Designing a minibinder for a Suillineae protein

Our target was an endonuclease/exonuclease/phosphatase domain-containing protein from Suillineae.

Target sequence: MPGKDMIDSATLQIGTYNIRHVNTGQCVALKDTNRKSTLIALQDSHFEHLAWVLEKLSGLEDTYNVRSFLQNTFVRMGQSPKAGAELVSGTESCPWIIRPAGFGNIYFISPYFDPSLYWTIAKTRDGTCQARLTDNPKHHVYWQFSKMSA

Starting binder sequence: SILDELGDNLRYVLLVNFGDNYYIAYIVRRGDDEFELSSEFEYASDEESAREYVARSGIEPEYLDLSELDDIEDMIEKINEKRREVIRRLRQ

Every structure and every effect on binding described here came from computation, and none was measured in an experiment.

1. We began with p.Tyr12Ala, and predicted binding improved greatly over the starting binder. Position 12 lay on the binder's first strand, where neither tyrosine nor alanine kept a consistent contact with the target. The binder as a whole shifted, however: its Asp70 gained a hydrogen bond to target Asn23, while its Glu40 drew away from target Asn105. Removing the bulky ring may have let the binder settle into a better orientation, an indirect effect at most. This design became the baseline, the best so far, on which we built next.

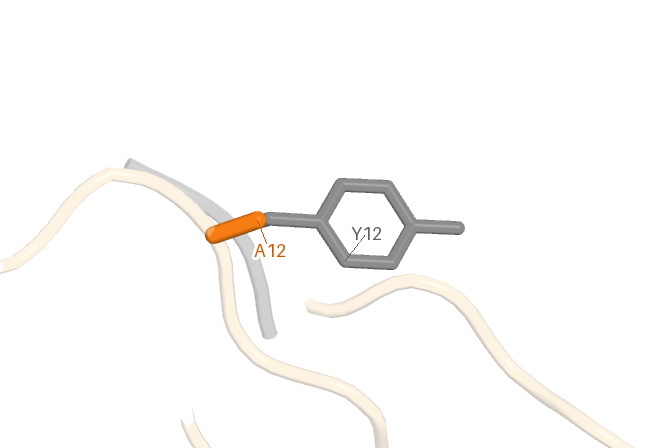
The p.Tyr12Ala change, with the old side chain gray and the new one orange; target residues, blue in close-ups, were too distant to be drawn here. In every panel, a dashed line is a polar contact in that particular model; the text follows the consensus of the predictions, so the two can differ.

2. Engineered into the baseline, p.Ile72Gln/p.Arg84Met loosened predicted binding. Both positions sat on the binder's third helix. Ile72 had rested against target Val22 and Tyr142. Glutamine left Val22, lay against target His140 and Tyr142, and hydrogen-bonded to the target backbone at Val141 and Tyr142. Despite some gains elsewhere, binder Asp70 lost its hydrogen bonds to target Asn23 and His140. Position 84 made no lasting contact in either form. The new polar bonds may have been poor compensation for what was lost, but the two changes were not separated. We kept neither.

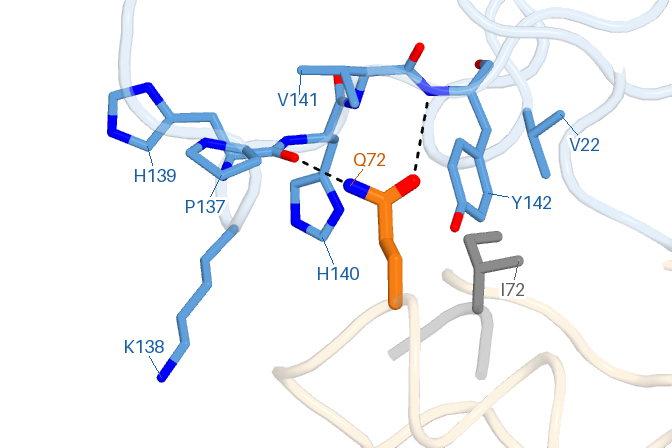
The p.Ile72Gln change, with target residues including Val22, His140, Val141 and Tyr142.

3. With p.Glu36Phe/p.Ile76Phe, modelled engagement of the target intensified. On the binder's third strand, Glu36 had lacked a stable partner in the baseline, whereas phenylalanine lay against target Met6 and Asp8. On the third helix, Ile76 had reached only target Phe103, and the larger ring extended to Ile106 and Tyr142 as well, a patch well suited to an aromatic side chain. Binder Asn21 and Glu73 gained hydrogen bonds to target Thr24 and Tyr142, respectively, though binder Asp70 gave up a bond to target Asn23. This comparison alone could not divide the credit, and both changes entered the baseline.

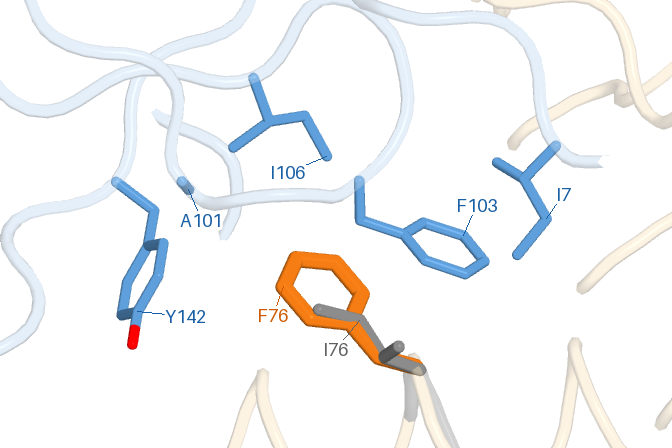
The p.Ile76Phe change among target Ile7, Ala101, Phe103, Ile106 and Tyr142.

4. Compared with the baseline, the binder carrying p.Phe35Ile showed a large loss of predicted affinity. Phe35, on the third strand, had paired its backbone with that of target Met6. Isoleucine only grazed target Lys4 and Met6, and binder Tyr23, Phe41 and Asn80 lost packing against target Gln144, Gly104 and Phe103, respectively. Why should a side chain matter to a backbone bond? Perhaps the ring had helped hold the strand in position for pairing. Phe35 stayed.

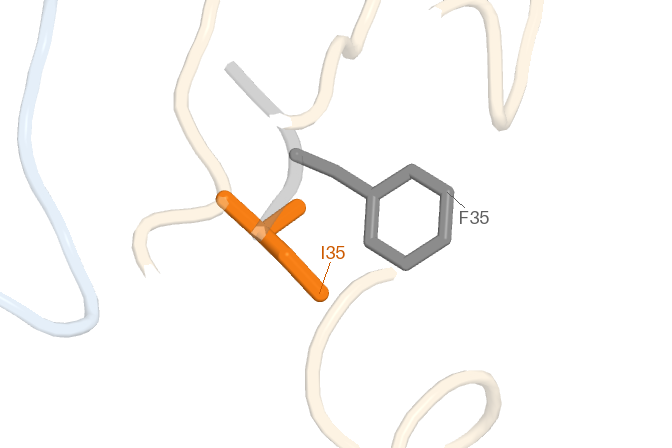
The p.Phe35Ile change, with no target residue near enough to be drawn.

5. The next change was p.Asn80Ala, and the computed call was weaker binding than the baseline. Asn80, on the binder's third helix, had leaned on target Phe103. Alanine touched target Met6 instead, and binder Phe18 lost contact with target Val22. A methyl group was probably too short to help cover the Phe103 ring, something even a polar side chain could do. We retained Asn80.

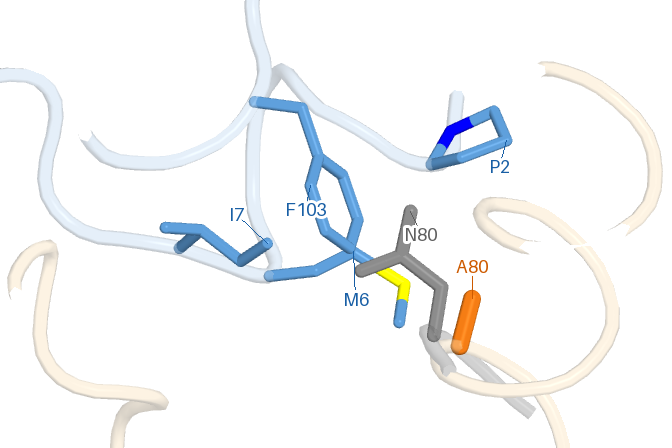
The p.Asn80Ala change beside target Pro2, Met6, Ile7 and Phe103.

6. For p.Ser39Tyr, the predicted verdict was strongly destabilizing for binding. In this binder loop, serine and tyrosine alike sat against target Asp8 and Gly104 and made a backbone hydrogen bond with target Asn105. The only contact lost was elsewhere, between binder Phe18 and target Val22, so the contacts did not explain so large a drop. The ring may have been hard to accommodate where the backbones ran close together. Serine remained.

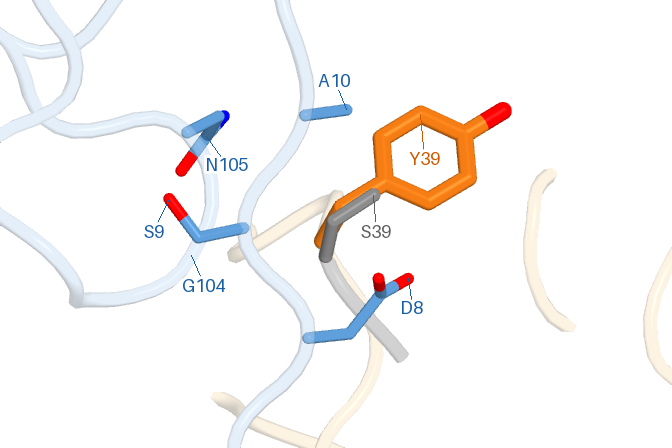
The p.Ser39Tyr change with target Asp8, Ser9, Ala10, Gly104 and Asn105.

7. Predicted binding with p.Phe18Val worsened. From the binder's first strand, Phe18 had covered target Val22 and Asn23, while valine reached only Val22. Binder Asp70 also lost its backbone hydrogen bond to target Asn23, and binder Ile72 parted from target Val22. Some new packing appeared around target Ala101 and Ile106, but the smaller side chain seemed to loosen the hold on the loop bearing Val22. We kept Phe18.

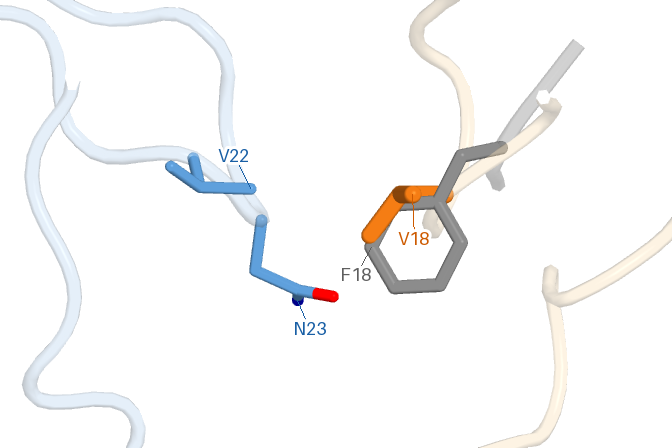
The p.Phe18Val change next to target Val22 and Asn23.

8. Introduced into the baseline, p.Phe76Leu sharply loosened modelled binding. The phenylalanine on the binder's third helix had spanned target Phe103, Ile106 and Tyr142. Leucine, like the original isoleucine, touched only Phe103, and binder Asn80 lost its own contact with that ring. A new salt bridge between binder Glu73 and target Lys138 did not make up the difference. Being hydrophobic was apparently insufficient here without the breadth of a ring. Phe76 stayed.

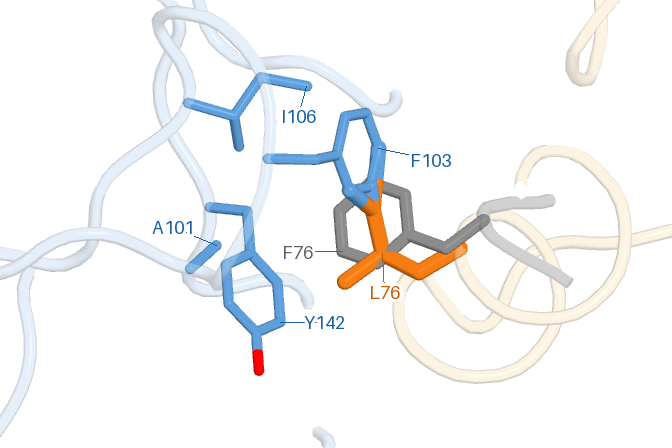
The p.Phe76Leu change facing target Ala101, Phe103, Ile106 and Tyr142.

9. With p.Leu37Lys, predicted engagement of the target waned severely. Leu37, on the binder's third strand, had done two jobs: its backbone hydrogen-bonded with target Met6 and Asp8, and its side chain nestled against target Phe103. The lysine design could not be placed reliably on the target, leaving no new contacts to read. A likely cost was burying a charge beside a nonpolar ring. We retained leucine.

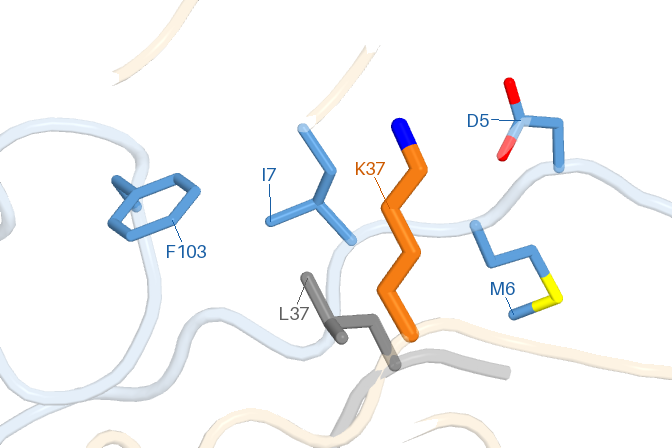
The p.Leu37Lys change near target Asp5, Met6, Ile7 and Phe103.

10. Relative to the baseline, the binder carrying p.Ile72Val showed a gain in predicted affinity. Valine preserved isoleucine's contacts with target Val22 and Tyr142, and its neighbor on the third helix, Glu73, now also pressed against Tyr142. Trimming one carbon may have let the helix sit more snugly while, unlike the earlier glutamine, keeping the contact nonpolar. Val72 joined the baseline.

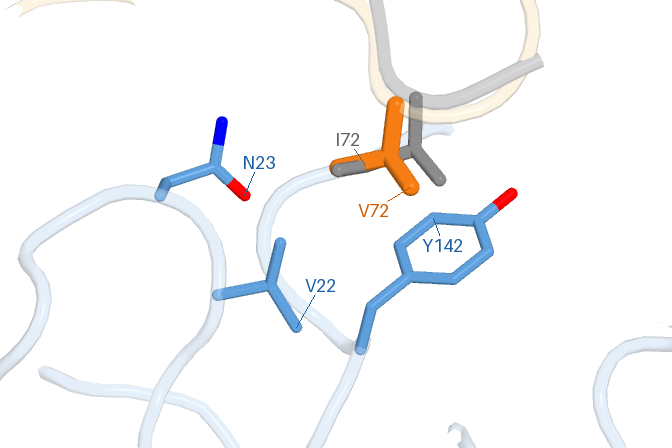
The p.Ile72Val change with target Val22, Asn23 and Tyr142.

11. Then came p.Phe36Asp, and the computed call was essentially unchanged binding. The ring on the binder's third strand had lain over target Met6 and Asp8, whereas aspartate merely brushed target Ile7. Binder Ser39 also lost touch with target Gly104. The ring's packing therefore looked dispensable. Taken with design 8, this suggested that Phe76 had supplied most of the gain in design 3. With no advantage to switching, Phe36 remained.

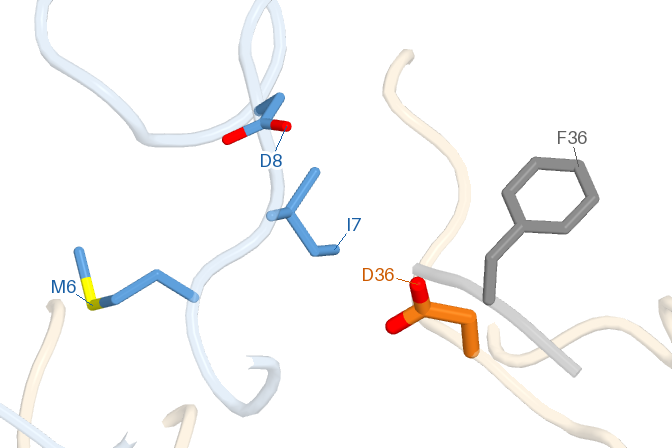
The p.Phe36Asp change alongside target Met6, Ile7 and Asp8.

12. For p.Phe41Leu, the predicted verdict was about neutral for binding. In this binder loop, leucine gave up phenylalanine's contact with target Gly104, but still met target Phe103 and kept the backbone hydrogen bonds to target Asn105 and Gln144. An aliphatic side chain seemed adequate here, although the same swap had been costly at binder position 76. The baseline kept Phe41.

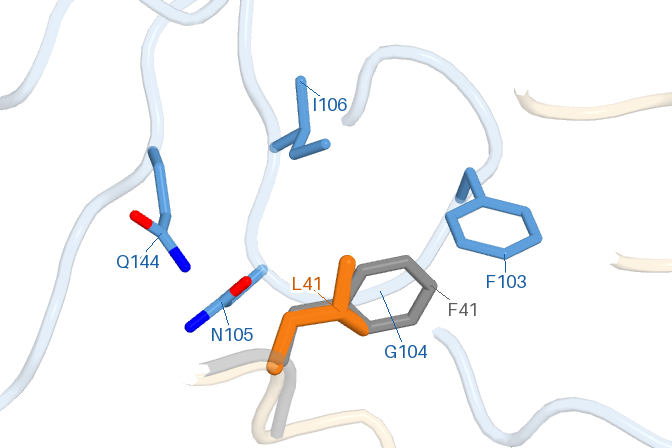
The p.Phe41Leu change among target Phe103, Gly104, Asn105, Ile106 and Gln144.

13. Modelled binding with p.Arg30Gln/p.Glu40Tyr worsened. Arg30, on the binder's second strand, had skimmed target Met6 and Asp8, and glutamine made no persistent contact. In the binder loop, Glu40 had lightly touched target Asn105, and tyrosine made only glancing contact with Asn105 and Lys147. Elsewhere, binder Arg83 reached target Asp5, while binder Ser39 left target Gly104. These marginal differences neither explained the decline nor showed which change caused it. Both were dropped.

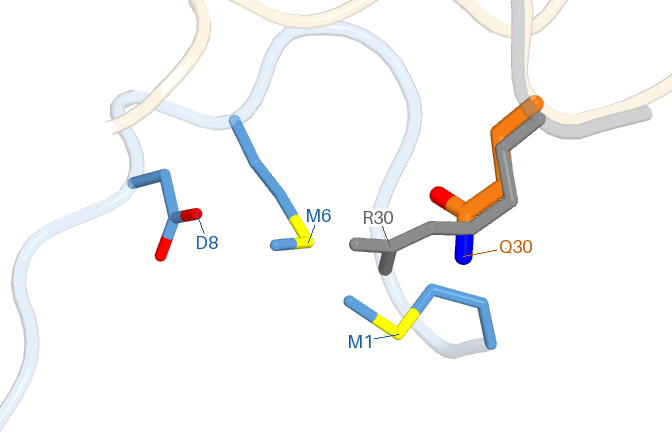
The p.Arg30Gln change with target Met1, Met6 and Asp8.

14. Built into the baseline, p.Phe41Asp greatly loosened predicted binding. The loop's phenylalanine had lain against target Phe103 and Gly104, with its backbone bonded to target Asn105 and Gln144. With aspartate, no trustworthy arrangement of the complex emerged. Since leucine had been tolerated, the trouble was probably a short, charged group replacing hydrophobic cover for Phe103, more than the loss of aromatic character. Phe41 again stayed.

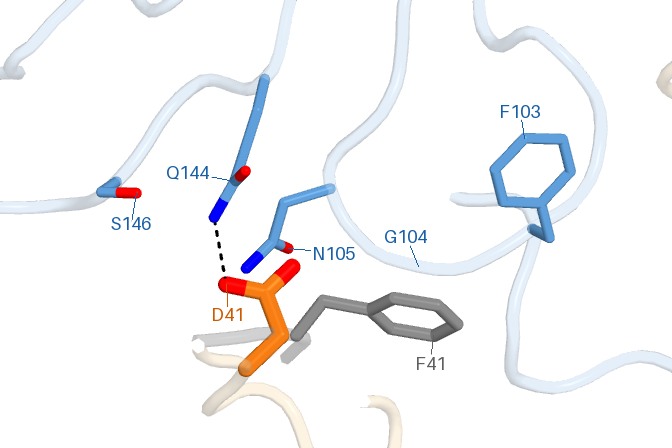
The p.Phe41Asp change near target Phe103, Gly104, Asn105, Gln144 and Ser146.

15. With p.Tyr23Leu, computed engagement of the target fell steeply. Tyr23, on the binder's second strand, had fitted against target Val22 and Gln144 while hydrogen-bonding to the Val22 backbone. The leucine design's position on the target was too uncertain to interpret. Leucine offered nonpolar surface but lacked tyrosine's reach and hydroxyl, either of which could have mattered. The baseline was unchanged.

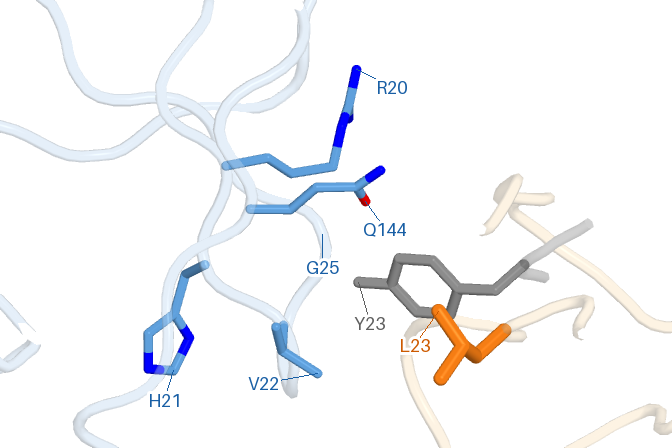
The p.Tyr23Leu change with target Arg20, His21, Val22, Gly25 and Gln144.

16. Against the baseline, the binder carrying p.Tyr23Gln showed a large loss of expected affinity. Again there was no dependable model to show what became of this strand's contacts with target Val22 and Gln144. Glutamine could form hydrogen bonds, but it was flexible and had no ring. Together, the two replacements suggested that the site favored tyrosine's combination of a flat surface and a firmly positioned hydroxyl. We kept Tyr23.

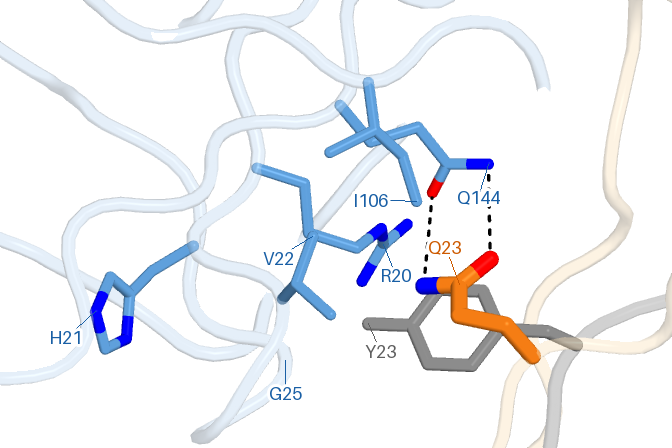
The p.Tyr23Gln change with target Arg20, His21, Val22, Gly25, Ile106 and Gln144.

The best overall was design 10, carrying p.Tyr12Ala/p.Glu36Phe/p.Ile72Val/p.Ile76Phe. It was predicted to bind far better than the starting binder, and its interface was modelled with confidence.

Final binder sequence: SILDELGDNLRAVLLVNFGDNYYIAYIVRRGDDEFFLSSEFEYASDEESAREYVARSGIEPEYLDLSELDDVEDMFEKINEKRREVIRRLRQ

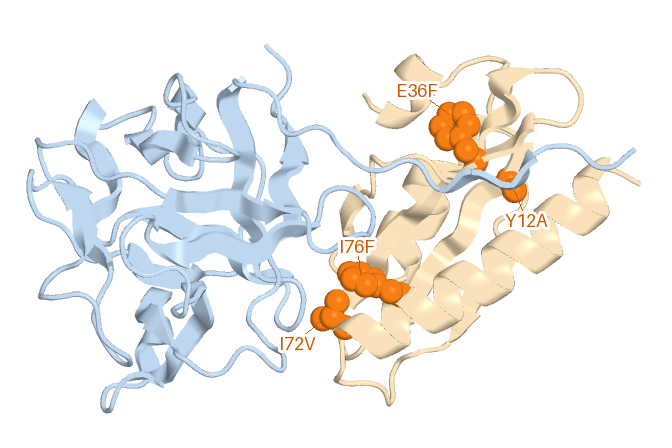
The whole final complex, with the target pale blue, the binder pale orange and the side chains that differ from the start as orange spheres.

So what did this target want from a binder? First, the predictions favored hydrophobic cover around target Phe103, extending to Ile106 and Tyr142. On the binder, that meant an aromatic ring at 76, leucine at 37 and either phenylalanine or leucine at 41, with asparagine preferred to alanine at 80. Second, around target Val22, they favored binder Tyr23 with its ring and hydroxyl, a broad Phe18 and a compact, nonpolar Val72. Third, they favored keeping the backbone pairing with target Met6, Asp8 and Asn105, through a binder segment bearing Phe35, Leu37 and a small Ser39. Binder position 36 tolerated either a ring or an acid, and alanine was much preferred to tyrosine at 12, even without direct contact.

The changes to avoid in the binder, by these predictions, were charges at 37 or 41, a bulky ring at 39, and smaller, nonaromatic replacements at 18, 23, 35 or 76. The paired changes at 72 and 84, and at 30 and 40, were also disfavored, though their separate effects remained unknown.